User: The target is an RNA-binding protein from Flavobacteriia, possibly a single domain of it, and the binder is a nanobody.

Target: MTEALNDFKAQNKLQKGFARVDVETAWKEVMGNGIMTYTTQIKYSGTTLFISLSSSVLREELLYGRTKIMENLNKHLGSDMIEKLVLR

Starting design: QVQLVESGGGMVQPGGSLRLSCAASGFTFSDYLMSWVRRAPGKGPEWVSYIFARLGTTLYADSVKGRFTISRDNAKNTLYLQMNSLKPEDTALYYCARIAAFNGFDVYWGQGTQVTVSS

Backbone model:
Amino acid sequence: MTEALNDFKAQNKLQKGFARVDVETAWKEVMGNGIMTYTTQIKYSGTTLFISLSSSVLREELLYGRTKIMENLNKHLGSDMIEKLVLR
Amino acid sequence: QVQLVESGGGMVQPGGSLRLSCAASGFTFSDYLMSWVRRAPGKGPEWVSYIFARLGTTLYADSVKGRFTISRDNAKNTLYLQMNSLKPEDTALYYCARIAAFNGFDVYWGQGTQVTVSS
């Protein structure tokens, strides 16, 4: 009982860490090095992806394509892990 | 058929200037994000610059900011890279690239044009 409970807790912690790494990797791979150069923070919480950008003009460009960005990210991830994209 | 043909490379001394061109055909040029990417000897590809279709926003790698200027002429289906204050570390094969809107896996490349910066 105690060993199985500890394994369950460890597995859940690893899955959350793995999901965060997967989403951050997806941003870099899908958006490319150019966009990544202007990305100052990537935060994935719940099903919301928060992206901080160092260029307000780039943010304006990405806001126009927000739906397509989410589609491409989720396609790369293999599931609908991202339900909301926040550009700040 | 998508085609991208780079030109304007050559040999130049440090501090010199070159202007690269990329003639595009086989697609609606004005609809696409265009990019320059370079590959130095013994190194992987390095992104240099983007120019977006919708707003014409330009982005640059830190290593070239202030020295390189990307531009496009949609009437001539041509992408440009003005390179000033060239350094030996800018020596590379420079590629023109068309990138699908926010999909880094949907890329068409040219054959590249060589830039060599040496005294």
């Amino acid at each position: 009982m105690t060993e199985a409970l500890n394994d369950f807790k460890a597995q859940n912690k690893l899955q959350k860490g793995f999901a965060r790494v997967d989403v951050e990797t997806a941003w870099k791979e899908v958006m490319g090095n150019g966009i990544m150069t202007y990305t100052t923070q990537i935060k994935y919480s719940g099903t919301t992806l928060f992206i901080s950008l160092s260029s307000s003009v780039l943010r304006e460009e990405l806001l126009y394509g927000r739906t397509k960005i989410m589609e491409n990210l989720n396609k790369h991830l293999g599931s609908d892990m991202i339900e909301k994209l926040v550009l700040r | 058929q998508v085609q991208l043909v780079e030109s304007g490379g050559g040999m130049v001394q440090p501090g010199g200037s070159l202007r690269l061109s990329c003639a595009a055909s086989g697609f609606t040029f004005s609809d696409y994000l265009m990019s320059w990417v370079r590959r130095a000897p013994g190194k992987g590809p390095e992104w240099v610059s983007y120019i977006f279709a919708r707003l014409g926003t330009t982005l640059y790698a830190d290593s070239v900011k202030g020295r390189f200027t990307i531009s496009r002429d949609n009437a001539k289906n041509t992408l440009y890279l003005q390179m000033n204050s060239l350094k030996p570390e800018d020596t590379a094969l420079y590629y023109c690239a068309r990138i699908a809107a926010f999909n880094g896996f949907d890329v068409y490349w040219g054959q590249g044009t060589q830039v060599t910066v040496s005294s």

How does this design sit on the target?

Reply: It lies against a largely helical surface. With each chain numbered sequentially, the binder's CDR2 residues F52, L55, T57 and L59 cover target I35, Y38, V57, L58, E60 and E61. In CDR3, F102 lies among target M31, L62 and I69. The framework adds W47 against target N33, G34 and T37, and a backbone hydrogen bond from Y60 to target Y38. All structures and binding outcomes here are predicted, not measured.

User: The first substitution is F102N. Besides its hydrophobic neighbours, F102 touches target G65, and its backbone hydrogen-bonds to target N72. Would the variant outcompete the starting design?

Reply: No, it is predicted to lose heavily, and no reliable pose emerges. A small polar amide is probably a poor replacement for a ring among methionine, leucine and isoleucine.

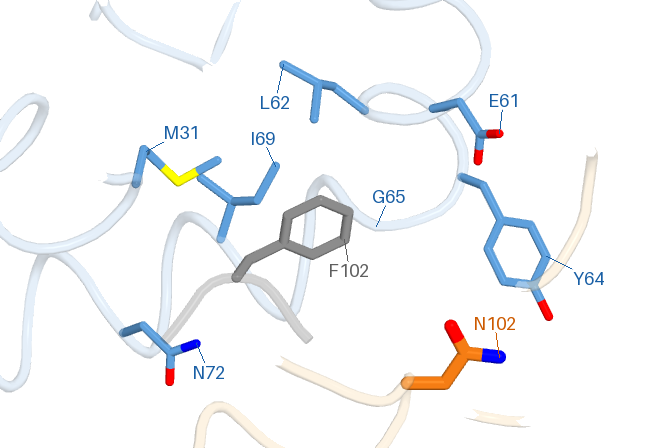
F102N on the earlier pose near target M31, L62 and I69, with the old side chain gray, the new one orange and target residues blue. These views use one predicted model apiece and draw its polar contacts as dashes; the text counts only contacts that most of the models share.

User: Y50 in CDR2 rests on target G34 and I35. Characterise the effect of Y50H.

Reply: Favourable: predicted binding improves, and this variant becomes the parent, the design that further substitutions are made on. H50 keeps only the contact with target G34. A smaller ring may fit more comfortably against the helix, though the contacts alone don't explain the gain.

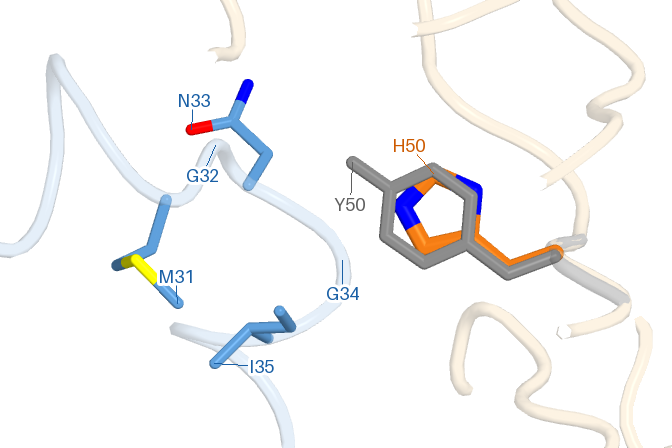
Y50H beside target G34 and I35.

User: F52 touches target I35, L58 and E61, while L55 touches target E60 and E61. With F52R and L55Y together, is binding tightened or loosened?

Reply: Greatly loosened, by the look of the prediction, which offers no dependable pose. Burying arginine's charge beside hydrophobic residues could be costly, but the tyrosine may share the blame.

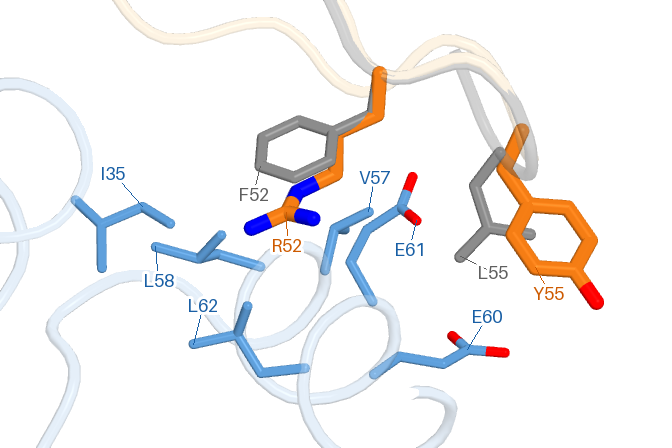
F52R and L55Y on the parent's pose, near target I35, L58, E60 and E61.

User: F105 in CDR3 lies against target E29, V30 and H76. Would F105Q outcompete the parent?

Reply: No, it is expected to fall far behind, and its placement is uncertain. Glutamine presumably gives up the ring's packing with nothing to compensate.

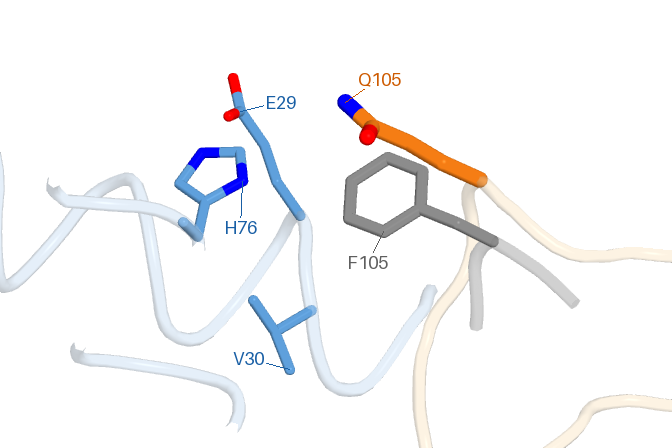
F105Q beside target E29, V30 and H76.

User: How would you characterise F102L, where the ring meets target M31, L62 and I69?

Reply: Strongly unfavourable: modelled binding suffers, with no convincing pose. Leucine is hydrophobic too, so this site seems to need phenylalanine's size or flat shape as well.

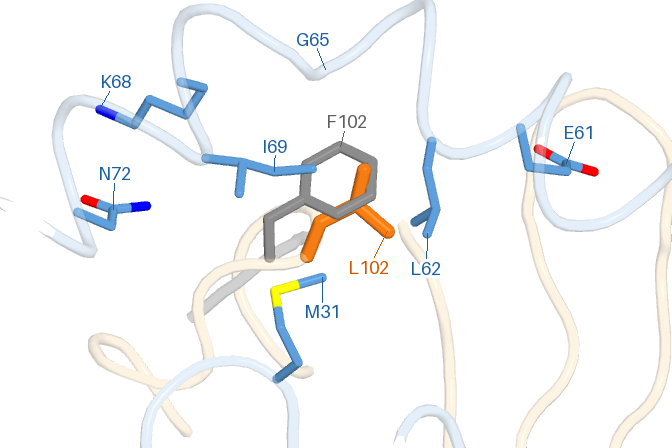
F102L among target M31, L62, G65 and I69.

User: L59 in CDR2 sits against target Y38 and L58. Does L59Q tighten or loosen binding?

Reply: It loosens predicted binding sharply, leaving no trustworthy pose. Glutamine is similar in size, but its amide probably sheds water at a cost that these neighbours cannot repay.

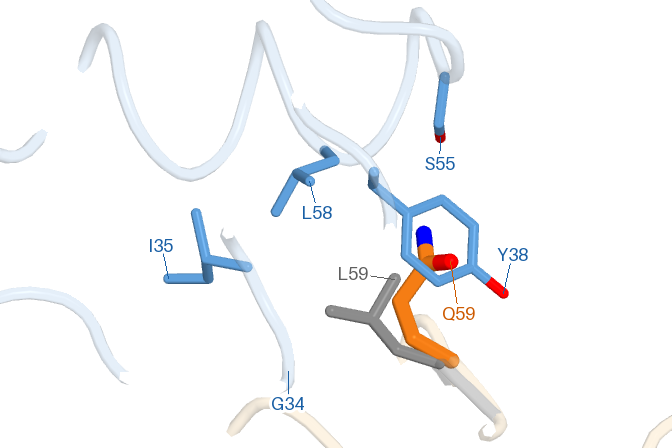
L59Q on the parent's pose, near target Y38 and L58.

User: Would F105E, replacing the ring on target E29, V30 and H76, beat the parent?

Reply: No, it is predicted to lose by a wide margin. Its contacts can't be assigned, but it plausibly sacrifices packing while bringing a negative charge close to target E29.

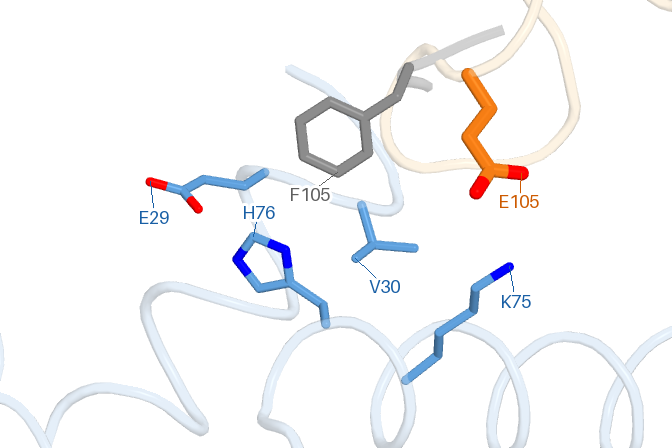
F105E on the parent's pose, near target E29, V30 and H76.

User: What is the effect of F102S, at the CDR3 contact with target M31, L62 and I69?

Reply: Very unfavourable for computed binding, and the nanobody finds no clear placement. Serine is short and polar, so it would likely leave that hydrophobic patch uncovered.

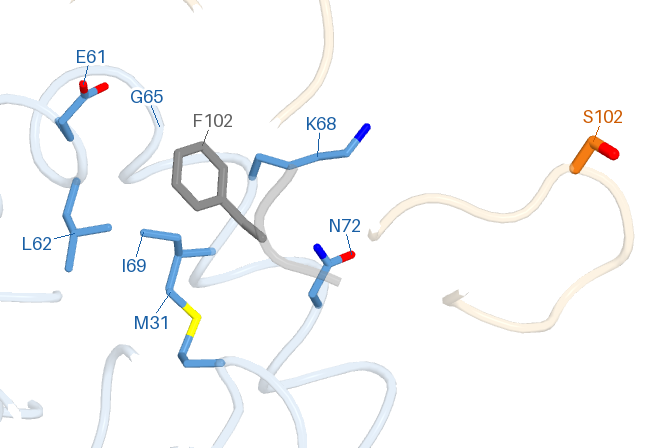
F102S on the parent's pose, near target M31, L62 and I69.

User: A101 in CDR3 only grazes target N72. With A101P, is binding tightened or loosened?

Reply: Tightened, according to the prediction, so P101 joins H50 in the parent. Proline merely brushes target K68 and N72, which hardly explains the gain. Its ring restricts the backbone and may steady the loop that presents F102.

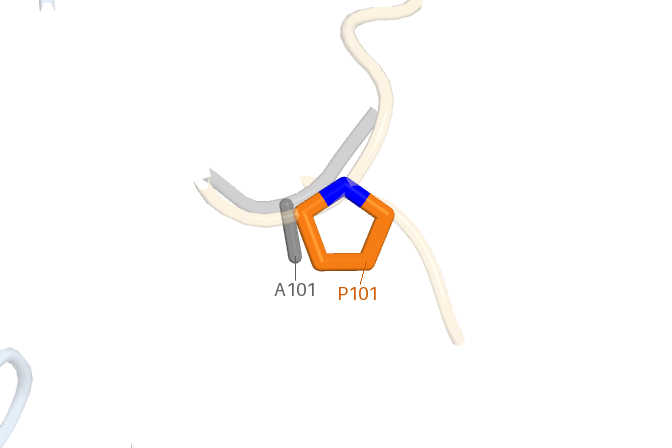
A101P, with no target residue near enough to be drawn.

User: L59 meets target Y38 and L58, and F105 meets target E29, V30 and H76. Would L59F with F105Y outcompete the parent?

Reply: No, it is predicted to do far worse. F59 adds target V57, and Y105 hydrogen-bonds to target E29 and H76 but leaves V30. Elsewhere, binder W47 trades target N33 for Y38, F52 loses target I35, and R54 loses its hydrogen bond to the target's E60 backbone. The bulkier residues may shift the whole binder, though neither can be blamed alone.

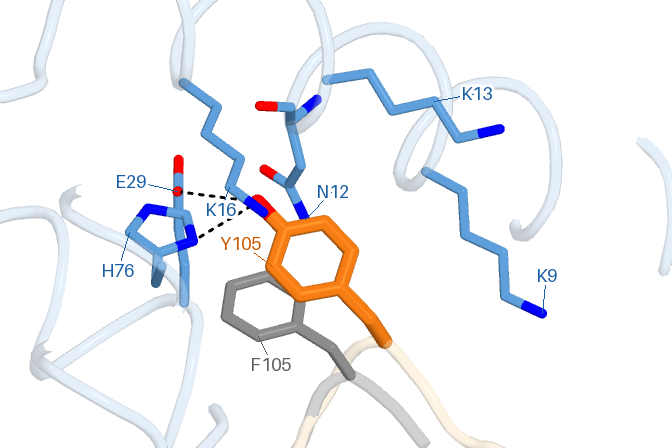
F105Y near target E29 and H76, with the parent laid onto the new pose.

User: Characterise F52P, which replaces the CDR2 ring lying on target I35, L58 and E61.

Reply: Unfavourable: predicted binding suffers badly, and no pose is dependable. Proline probably cannot span those residues, and it may also distort the CDR2 backbone.

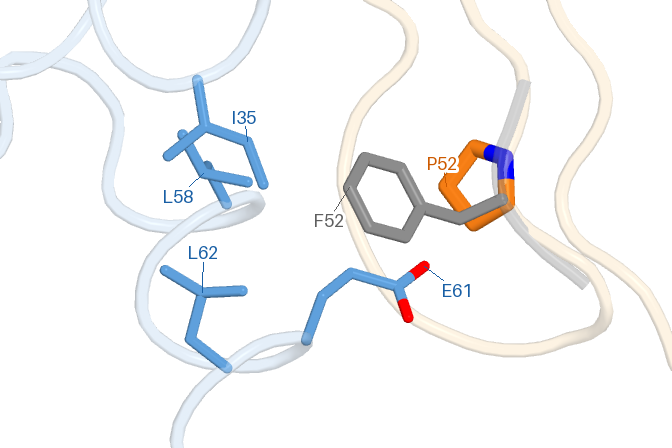
F52P on the parent's pose, near target I35, L58, E61 and L62.

User: H50 touches target G34, and F105 touches target E29, V30 and H76. Do H50Y and F105R together tighten or loosen binding?

Reply: Seemingly neither: the predictions are about level, so the parent stays. Y50 regains target I35, while R105 keeps target V30, loses H76 and forms a salt bridge with E29. Binder N103 also settles against target N72. Since H50Y undoes an earlier gain, arginine may be compensating, but its effect isn't isolated.

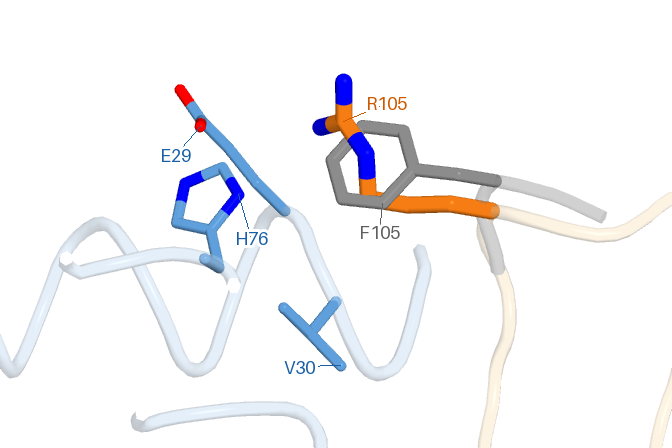
F105R beside target E29, V30 and H76.

User: L55 in CDR2 leans on target E60 and E61, with a backbone hydrogen bond to the latter. Would L55G outcompete the parent?

Reply: No, its modelled binding is much weaker. G55 makes no lasting contact, although binder R54 gains a salt bridge with target E61. Leucine likely helps by covering the glutamates' nonpolar stems, and glycine may also make the loop too flexible.

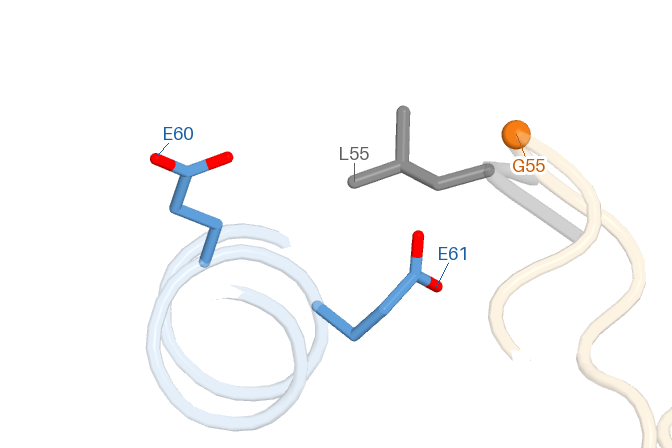
L55G beside target E60 and E61.

User: T57 in CDR2 touches target V57 and hydrogen-bonds to E61, and L59 rests on target Y38 and L58. Characterise T57I with L59H.

Reply: Strongly unfavourable in the prediction, with no reliable pose. Isoleucine lacks threonine's hydrogen-bonding hydroxyl, and histidine brings polarity to a hydrophobic contact. Either or both could be responsible.

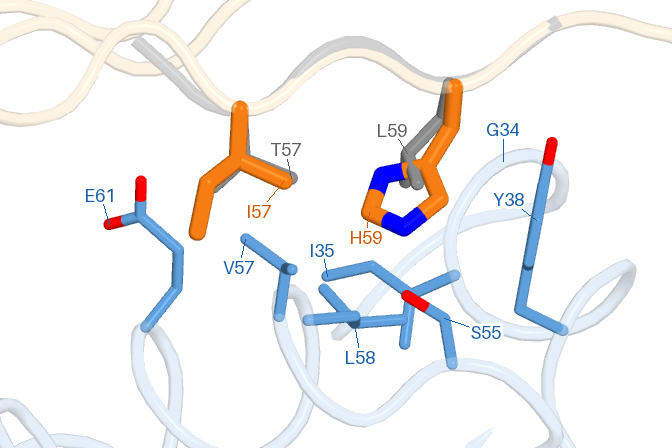
T57I and L59H on the parent's pose, near target Y38, V57, L58 and E61.

User: In CDR3, N103 skims target V30 and N72, while F105 covers target E29, V30 and H76. With N103Y and F105L, is binding tightened or loosened?

Reply: Much loosened, as modelled. Y103 reaches target K68, but L105 scarcely meets target E29, and the backbone hydrogen bond between binder G104 and target V30 disappears. The pair seems to give up more than the new contact returns.

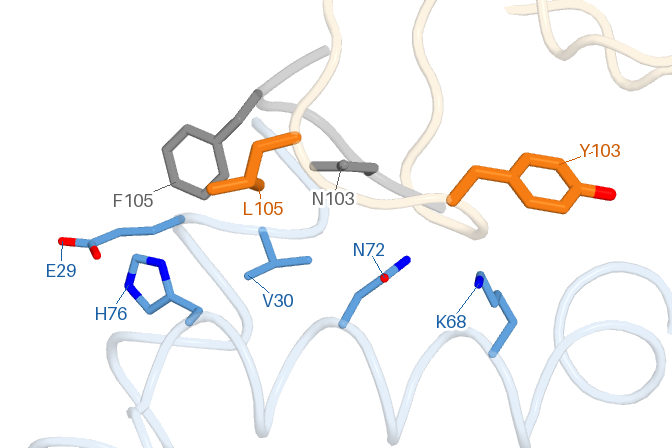
N103Y and F105L near target E29, V30, K68 and N72.

User: In the parent, G104 has that backbone bond to target V30, and F105 lies on target E29, V30 and H76. Would G104W with F105V outcompete it?

Reply: Yes, the prediction suggests it would, and both are carried forward. W104 exchanges the hydrogen bond for packing against target M31, I35 and L62, while V105 has no persistent contact. Binder F52 gains target L62, and F102 gains target Y64. Tryptophan plausibly fills hydrophobic space and makes the ring at 105 dispensable, but no variant separates the two substitutions.

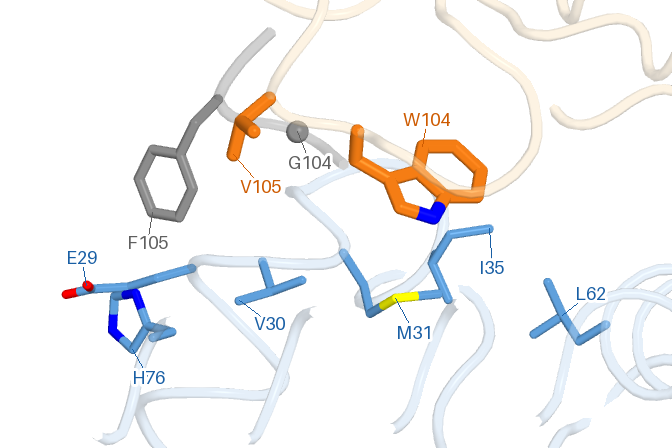
G104W and F105V near target V30, M31, I35 and L62.

User: L59 still meets target Y38 and L58, and F102 now touches target L62, Y64, G65, K68 and I69. What is the effect of L59Y with F102W?

Reply: Unfavourable: expected binding drops steeply, and the pose is uncertain. Both side chains grow, so crowding at either site is a plausible cause.

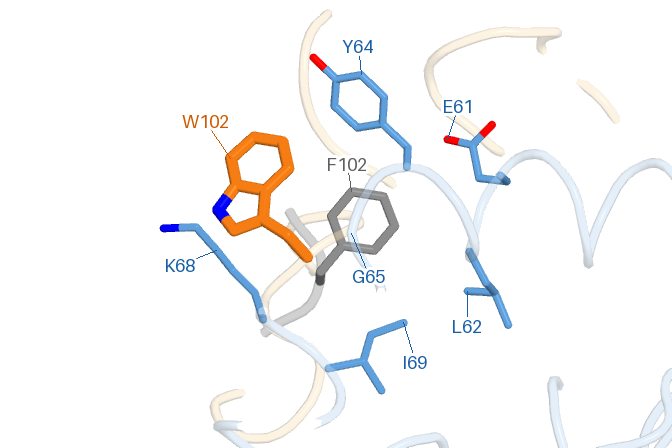
F102W among target L62, Y64, G65, K68 and I69.

User: Which design ranks best overall?

Reply: The one carrying Y50H, A101P, G104W and F105V. It is predicted to bind far better than the start, with moderate confidence in its modelled interface.

Final design: QVQLVESGGGMVQPGGSLRLSCAASGFTFSDYLMSWVRRAPGKGPEWVSHIFARLGTTLYADSVKGRFTISRDNAKNTLYLQMNSLKPEDTALYYCARIAPFNWVDVYWGQGTQVTVSS

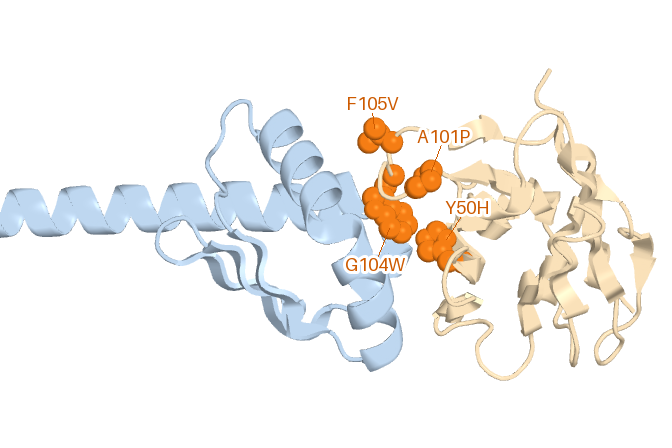
The final complex, with the target pale blue, the binder pale orange and side chains that differ from the start as orange spheres.

User: What does this target want from a binder?

Reply: The predictions favour closely fitted hydrophobic side chains on its helices. In CDR3, that means phenylalanine at 102 against target L62 and I69, preceded by proline, and tryptophan at 104 over target M31 and I35, paired with valine at 105. In CDR2, they favour F52 and L59 around target L58, L55 and the hydrogen-bonding T57 at target E61, and histidine over tyrosine at 50. Framework W47 and Y60 complete the interface.

They argue against smaller or polar residues at 102, proline at 52, glycine at 55 and glutamine at 59. Rings at 59 also fare poorly, though they appear only in paired substitutions. While 104 is glycine, glutamine and glutamate at 105 are best avoided, whereas arginine, which can pair with target E29, appears tolerated.